# An antibody Fv against spore germination protein B3

This site on spore germination protein B3 from *Pelotomaculum propionicicum* sets nonpolar side chains beside glutamates and a lysine along one helix. A binder has to cover a greasy surface while accommodating charges of both signs, which are costly to bury without a partner. Every structure and outcome here comes from computational prediction, and no binding has been measured.

Target sequence: MSIDITRSSTEVEPQYDGDSVWFNVNIDLEGDLLEQQSAENILEREVRKAIEEKIAGEVEEKVGIALEKAQREYGVDVFDFGVAFHQKYPGEWKELKGHWDEVFSNAEVNLTVEAHLRRSGLQGRRTAEK

Starting Fv: VH: QVQLQQSGAELMKPGASVKISCKSTGYTFTKYYMEWIKQRPGHGLEWIGEIDPKNGETNYNEKFKGKATFTADTSSNTAYMQLSSLTFEDSAVYYCARRLGKPSDRDLAYWGQGTSVTVSS VL: DIVMTQSPSSLSASLGGRVTITCKASQDIYNFLGWYQHRPGKGPRLLIHYADKLEPGIPSRFSGGGSGRDYSFNISNLEPEDIATYYCLQVVLAPTFGGGTKLEIK

A model of the two together, with the target as the first chain:
């Protein structure tokens, strides 16, 4: 099964209670099923749901590996979670920014991934060239 | 160490009902659907249906609606299947099974040892 | 319901040899297919999920492949413990098994 991810968006919501920092991360994906397979199966709601769940699960696993590598192996906020924290908690950022990589490395990340298939190339409309 | 322990063999008469148990250990019972499968000699394997132990919701194979009834007891981590109005065609080995770990993984990774039901006059 | 047509229904092969079992689905199942080994007196054992993902602890002489409607399962270097009935199962919709393949080694 071949999937072309056509759009993604990520929302990072920092949380801070005075003691602990954590993040709620929401990833929304949109993709197309490539034409090597029958479009008939894509029209069925239950098949679409099964595929969407599989895509979301695979992305969640890959993102989790990348997060663990950044937090535990590198100890560096390569995802710029600090930008989101600074925007939401500007006062508290002044106190934490000096050791932000340590704060990031110890923060809990609650990851949610949702995936949505678009209509197939045989039965859907496309407005983009190439 | 996920384990599914099923109740013992049953010898039944036509028209009777039988209830098979499947006791779960080694995992959180309410997090996974419990699946039921029938194996008749010479007929391979058939999926009967499933139950969500968290809320008691069920999905039945159309072939088995009216024949099989699922329940789950979260206090004992035990799922049950009742077969009603038994006929000779209900003579089979019945399995409970649990899905592989993640919700997106629907394959049946953990199986009970099987319960033989024999219907004879 | 999705009909799974499994071939052959029985096989006889030599130790150390190789066998191939196929399943054809009545519609695309998008690799939502598992392969199971069933020995008499025991519950079935999951060998491969999602068409080609070998389960932990399963020897690498077992493999799976295919896509769309057409899937295959291979055993190489056959050993006496491989005597069993093998099944495919699709799980994209209400699960349905193939008819099974009884493997004997002679």
């Amino acid at each position: 099964m071949s999937i072309d991810i056509t759009r993604s968006s990520t929302e990072v919501e920092p949380q801070y209670d005075g003691d602990s920092v954590w993040f709620n991360v929401n990833i929304d994906l949109e993709g197309d099923l490539l034409e090597q397979q029958s479009a008939e199966n894509i029209l069925e709601r239950e098949v679409r749901k099964a595929i969407e769940e599989k895509i979301a699960g695979e992305v969640e696993e890959k993102v989790g590996i990348a997060l663990e590598k950044a937090q535990r192996e590198y100890g560096v906020d390569v995802f710029d979670f600090g930008v989101a924290f600074h925007q939401k908690y500007p006062g508290e950022w002044k106190e934490l920014k000096g050791h932000w990589d340590e704060v990031f490395s110890n923060a809990e990340v609650n990851l949610t991934v949702e995936a949505h298939l678009r209509r197939s190339g045989l039965q859907g409309r496309r407005t983009a060239e190439k | 160490q996920v384990q599914l322990q099923q109740s013992g063999a049953e010898l039944m008469k036509p028209g009777a009902s039988v209830k098979i148990s499947c006791k779960s250990t080694g995992y959180t019972f309410t997090k996974y659907y419990m699946e039921w499968i029938k194996q008749r000699p010479g007929h391979g394997l058939e999926w009967i249906g499933e139950i969500d132990p968290k809320n008691g919701e069920t999905n039945y194979n159309e072939k088995f609606k009216g024949k099989a009834t699922f329940t789950a007891d979260t206090s004992s981590n035990t799922a049950y299947m009742q077969l009603s109005s038994l006929t000779f065609e209900d003579s089979a080995v019945y399995y409970c099974a649990r899905r592989l770990g993640k919700p997106s993984d629907r394959d049946l990774a953990y199986w009970g040892q099987g319960t033989s039901v024999t219907v004879s006059s | 319901d999705i009909v799974m047509t499994q071939s052959p229904s029985s096989l006889s092969a030599s130790l150390g040899g190789r066998v191939t079992i196929t399943c054809k689905a009545s519609q695309d199942i998008y690799n939502f297919l598992g392969w199971y080994q069933h020995r008499p007196g025991k519950g079935p054992r999951l060998l491969i999920h999602y068409a080609d993902k070998l389960e932990p602890g399963i020897p690498s002489r077992f493999s799976g492949g295919g896509s769309g409607r057409d899937y295959s399962f291979n055993i190489s270097n056959l050993e006496p413990e491989d005597i069993a009935t093998y099944y495919c199962l699709q799980v994209v919709l209400a699960p349905t098994f193939g008819g099974g393949t009884k493997l004997e080694i002679k």

Numbering runs sequentially along each chain and follows no antibody scheme. At the start, heavy CDR3 forms salt bridges with target E53, K54 and E61, while the light chain covers the nonpolar patch around target V47, A50 and I51. Each mutant is built from, and compared with, the best design so far, called the incumbent.

## Heavy CDR3 and the light CDR2 edge

The first mutant swaps S to L at heavy position 104, where serine rests against target E53. Predicted binding is weaker, and the serine stays. Leucine keeps that contact and also reaches target G57, but a larger nonpolar group may be a poor neighbour for the glutamate.

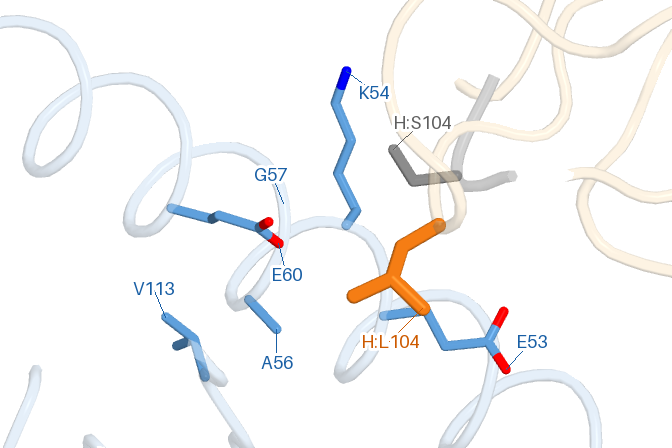
S to L at heavy position 104 near target E53 and G57, with the old side chain gray, the new one orange and target residues blue. In every panel, a dashed line is a polar contact in that particular model; the description keeps to bonds found in a majority of the models.

The next mutant combines P to Y at heavy position 103, Y to F at light position 50 and A to T at light position 51. Of the old residues, only light Y50 has a steady contact, with target K54. The modelled interface improves, and all three swaps enter the incumbent.

Light F50 lies against target M1 and K54, heavy Y103 grazes target E53, and light T51 makes no lasting contact. Light N31 gains a hydrogen bond to the backbone of target M1, which light Y30 stops touching. Better organization around M1 may contribute, though no swap can be credited separately.

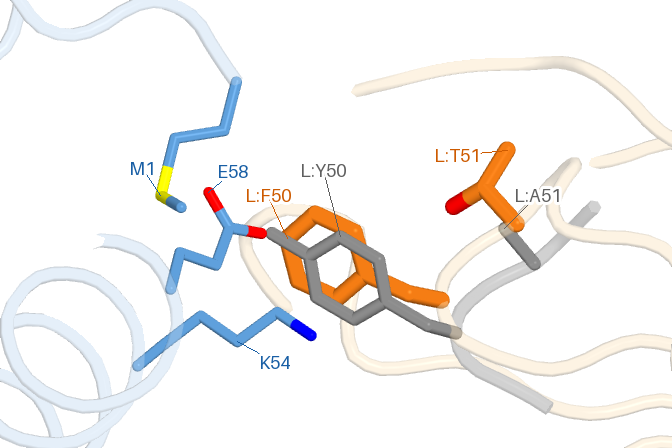
Y to F at light position 50 and A to T at light position 51, with target M1, K54 and E58.

Another mutant swaps R to Y at heavy position 106, F to E at light position 50 and L to G at light position 93. The arginine touches target A50 and pairs with E53, the phenylalanine meets target M1 and K54, and the leucine covers target E46 and V47. The combination is predicted to destabilize the complex greatly and is dropped. No reliable pose emerges, plausibly because a salt bridge and two nonpolar side chains vanish together.

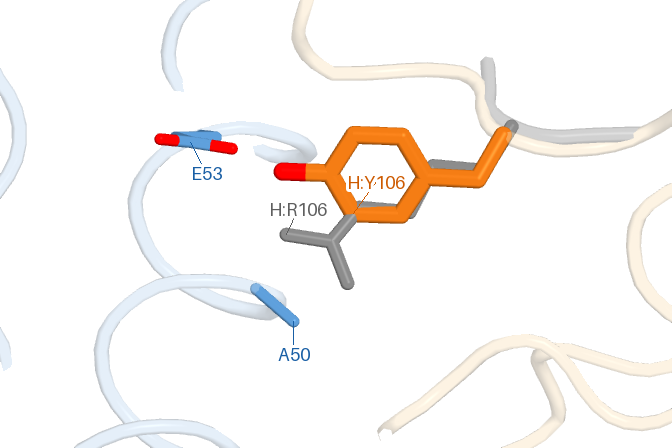
R to Y at heavy position 106, overlaid on the incumbent's pose beside target A50 and E53.

A lone swap, F to K at light position 50, replaces the ring lying against target M1 and K54. This mutant is predicted to bind far worse, so phenylalanine remains. The Fv cannot be placed with confidence, and repulsion between the new lysine and target K54 is one possible cause.

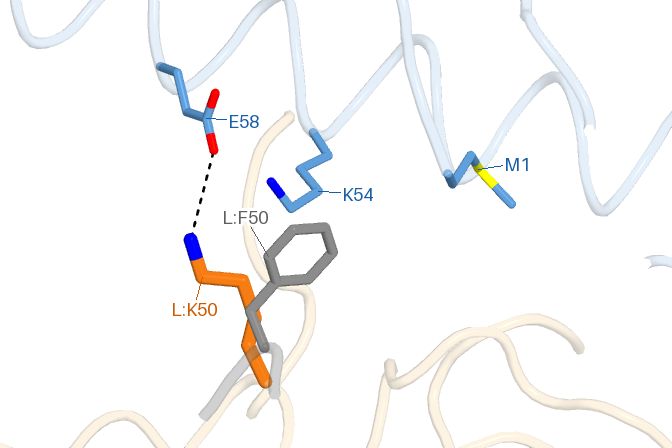
F to K at light position 50, with target M1, K54 and E58.

## The helix face and its surrounding loops

R to A at heavy position 106 comes with Y to V at light position 30. The arginine contacts target A50 and E53, while the tyrosine sits among target L33, L43, V47 and I51. The modelled interface deteriorates, and neither swap is kept. The pose shifts: heavy A106 has no steady partner, light V30 touches only target M1, and light N31 loses its hydrogen bond. Both replacements are probably too short to reach the old partners.

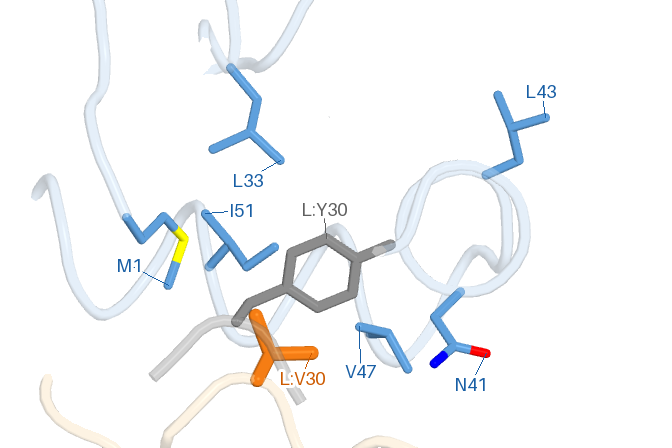
Y to V at light position 30, with target M1, L33, L43, V47 and I51.

The following mutant carries S to W at heavy position 104, Q to N at light position 27 and F to I at light position 32. The serine touches target E53, the glutamine has no regular contact, and the phenylalanine spans target A50, I51 and K54. Predicted binding is much weaker, leaving the incumbent in place. Without a dependable pose, crowding by tryptophan and loss of the ring at light 32 both remain possible explanations.

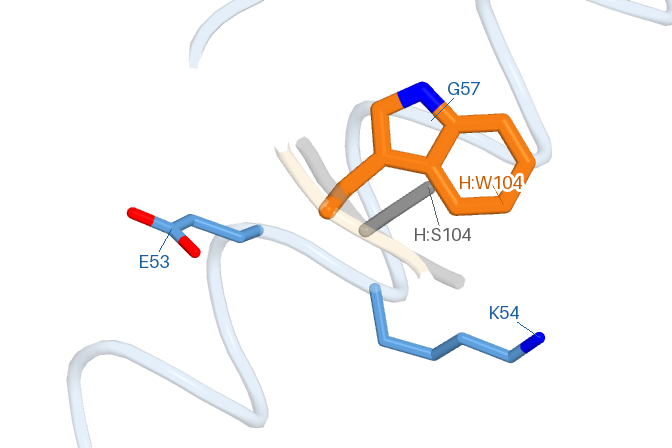
S to W at heavy position 104, superimposed on the incumbent's pose near target E53, K54 and G57.

Q to H at light position 27 is paired with F to Q at light position 50, changing one residue without a target partner and one that covers target M1 and K54. Predicted binding is essentially unchanged, and the incumbent is retained. Light Q50 only brushes target K54 and E58, while the heavy D105 salt bridge and light N31 hydrogen bond disappear. New packing may offset this: light H27 meets target L43, heavy Y103 settles onto target E53, and heavy S104 reaches target G57 and E58.

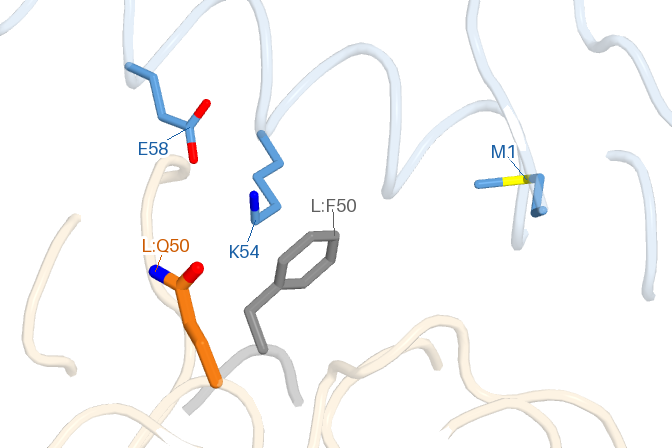
F to Q at light position 50, with target M1, K54 and E58.

Next come R to L at heavy position 106, Q to R at light position 27 and F to P at light position 32. The old arginine and phenylalanine together cover target A50, I51, E53 and K54, whereas the glutamine has no steady partner. The mutant is predicted to bind much worse and is discarded. Its placement is uncertain. Leucine cannot form the salt bridge, and proline may distort light CDR1 as well as removing a ring.

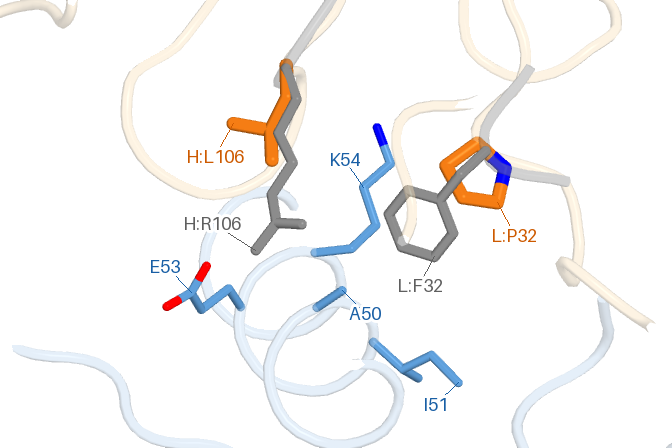
F to P at light position 32 and R to L at heavy position 106, laid onto the incumbent's pose with target A50, I51, E53 and K54.

A further mutant swaps S to E at heavy position 104, F to Y at light position 32 and L to D at light position 93. These residues line the target helix: serine at E53, phenylalanine at A50, I51 and K54, and leucine at E46 and V47. The modelled interface deteriorates sharply, and nothing carries forward.

The Fv docks differently. Heavy E104 touches target R48 and pairs with R119, light Y32 hydrogen-bonds to target R48 and leans on R119, and light D93 skims target L122 and Q123. The new acids would otherwise sit beside target E53 and E46, so repulsion may disfavor the original pose.

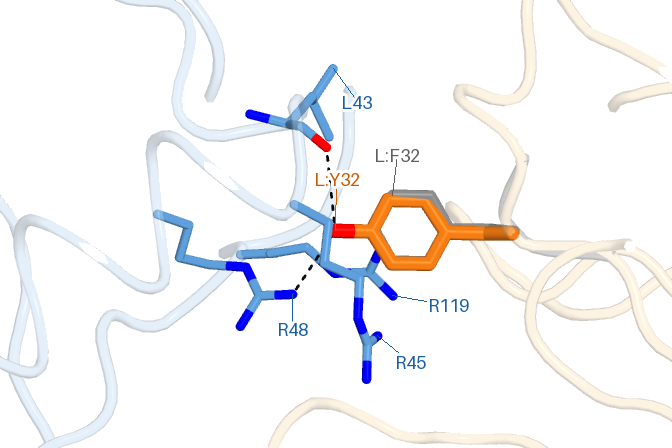
F to Y at light position 32, with the old binder laid onto the new pose near target R48 and R119.

D to L at heavy position 105 accompanies F to L at light position 32. The aspartate forms a salt bridge with target K54, and the ring touches that lysine along with target A50 and I51. These swaps are predicted to destabilize the complex severely, so both are left behind. No trustworthy arrangement results, perhaps because K54 loses a countercharge and an aromatic neighbour at once.

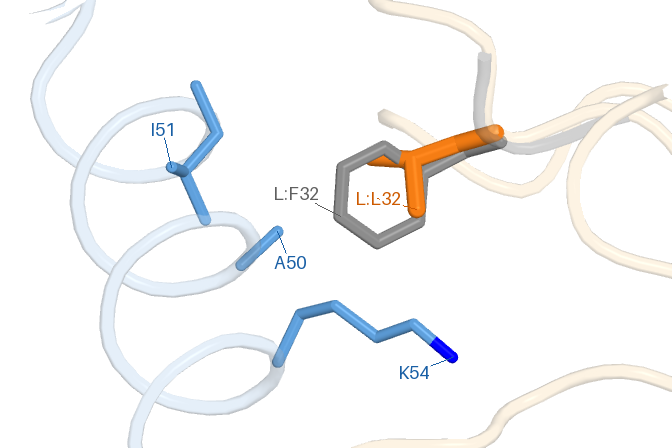
F to L at light position 32, overlaid on the incumbent's pose with target A50, I51 and K54.

## The heavy CDR3 backbone and light CDR1

The swap K to P at heavy position 102 replaces a lysine that contacts target G57 and E61 in the starting design but has no steady partner in the incumbent. Predicted binding is stronger, and this mutant becomes the incumbent. Proline makes no steady contact either, yet neighbouring heavy Y103 now packs against target G57 and hydrogen-bonds to E60. Proline restricts the backbone and may hold the loop in a shape that presents the tyrosine.

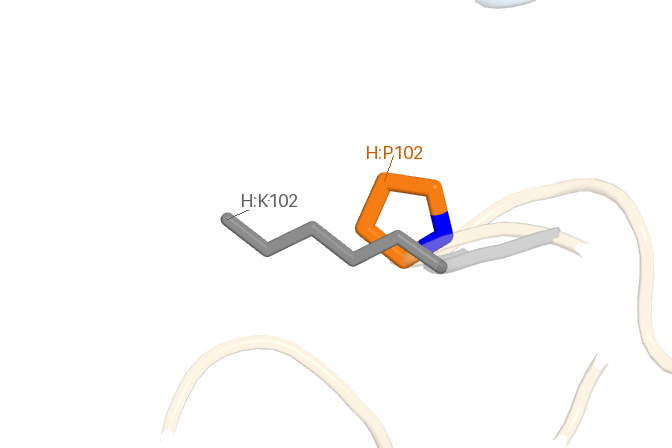
K to P at heavy position 102, with no target residue near enough to draw.

Another combination is S to K at heavy position 104, Y to K at light position 30 and F to Y at light position 32. The serine meets target E53, and the two rings cover the nonpolar patch around target I51. Predicted binding is far weaker, and the incumbent stands. The prediction settles on no convincing pose. Putting a charge at light 30, among aliphatic target residues, is a plausible cost, although the other swaps may contribute.

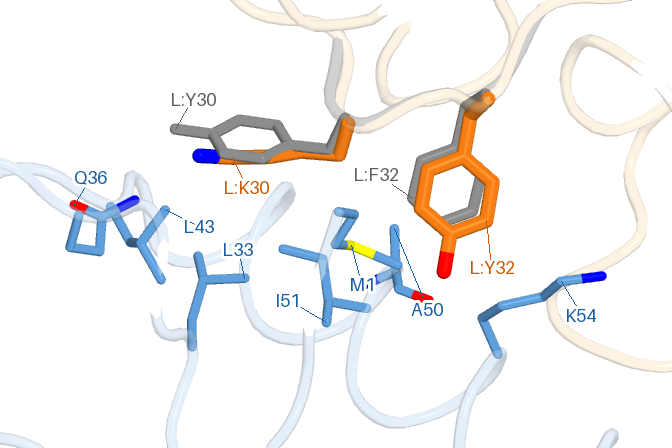
Y to K at light position 30 and F to Y at light position 32, laid onto the incumbent's pose near target L33, L43, I51 and K54.

D to S at light position 28 is tried with N to D at light position 31. In the incumbent, light D28 has no persistent contact, and light N31 hydrogen-bonds to the backbone of target M1. The pair is predicted to stabilize the complex and joins the incumbent. Light D31 keeps the hydrogen bond and adds packing against M1, while light S28 remains unengaged. A carboxylate may suit the target chain's positively charged amino terminus, but the two swaps are not tested apart.

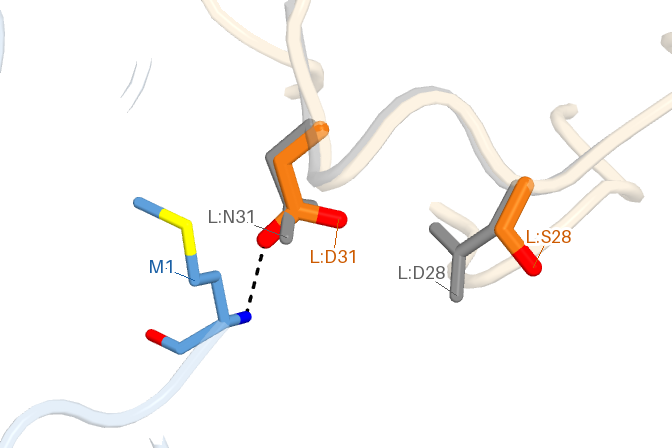
N to D at light position 31 and D to S at light position 28, with target M1.

## Around target E53 and K54

F to L at light position 50 exchanges the ring touching target M1 and K54 for a branched side chain. The mutant is predicted to bind far worse and is set aside. Leucine retains K54 but misses M1, and heavy Y103 loses its contacts with target E53 and A56. The ring's reach may help steady the whole Fv, though the local contacts do not explain the heavy-chain losses.

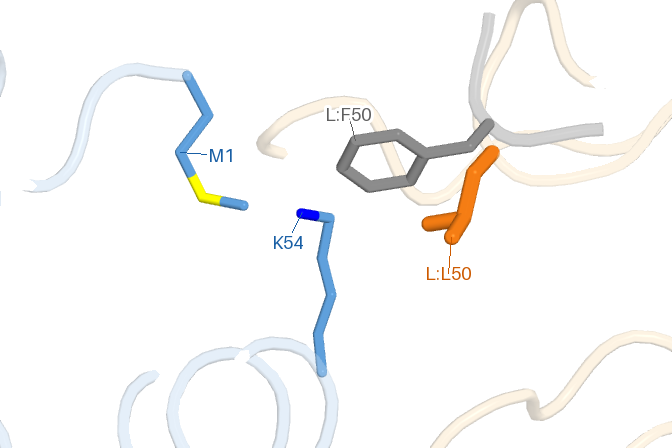
F to L at light position 50, with target M1 and K54.

R to N at heavy position 106 changes the residue that lies on target A50 and pairs with E53. The modelled interface deteriorates greatly, so arginine stays. Asparagine holds no steady contact, probably because it lacks both length and positive charge. This single swap isolates the importance of the arginine, which earlier mutants change only in combination.

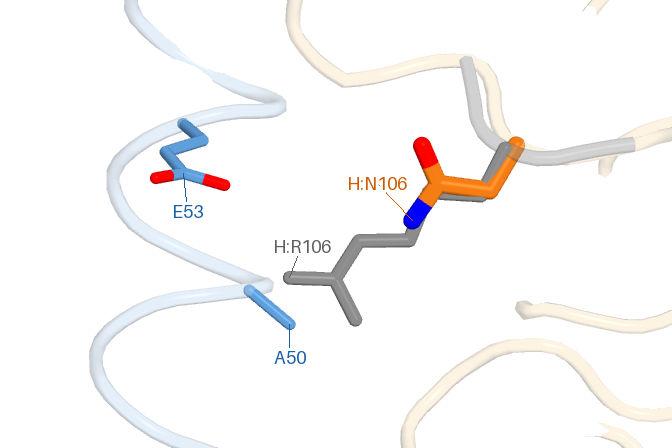
R to N at heavy position 106, with target A50 and E53.

## The whole interface

The best design is predicted to bind far better than the start, with a confidently modelled interface. It carries heavy P102 and Y103, together with light S28, D31, F50 and T51.

Final Fv: VH: QVQLQQSGAELMKPGASVKISCKSTGYTFTKYYMEWIKQRPGHGLEWIGEIDPKNGETNYNEKFKGKATFTADTSSNTAYMQLSSLTFEDSAVYYCARRLGPYSDRDLAYWGQGTSVTVSS VL: DIVMTQSPSSLSASLGGRVTITCKASQSIYDFLGWYQHRPGKGPRLLIHFTDKLEPGIPSRFSGGGSGRDYSFNISNLEPEDIATYYCLQVVLAPTFGGGTKLEIK

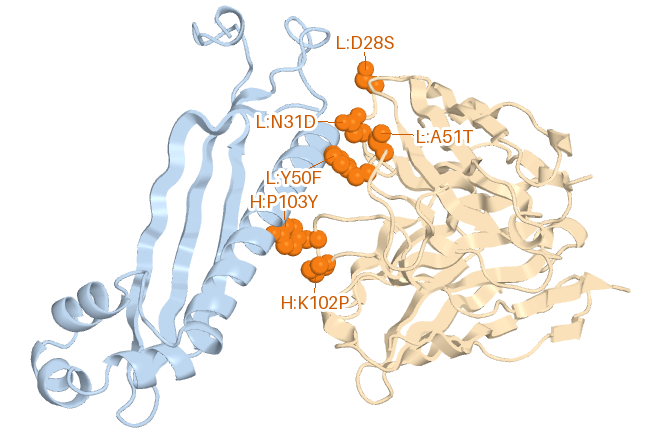
The final complex, with the target pale blue, the binder pale orange and side chains that differ from the start as orange spheres.

On the heavy chain, the predictions favor complementary charges: a long cation, R106, for target E53, and an acid, D105, for target K54, although only the arginine is tested alone. They also favor proline at heavy 102, a tyrosine at heavy 103 that packs and hydrogen-bonds along target A56, G57 and E60, and a small serine at heavy 104.

On the light chain, they favor aromatic Y30 and F32 and aliphatic V92 and L93 over the nonpolar patch. That evidence comes from contacts and combined swaps, and light V92 is never varied. Light D31 and F50 engage target M1. Lysine and leucine both substitute poorly at light 50, while glutamine breaks even in the company of light H27.

The predictions argue against placing like charges beside target E46, E53 or K54, putting charge into the nonpolar patch, or shortening the side chains that reach across the helix.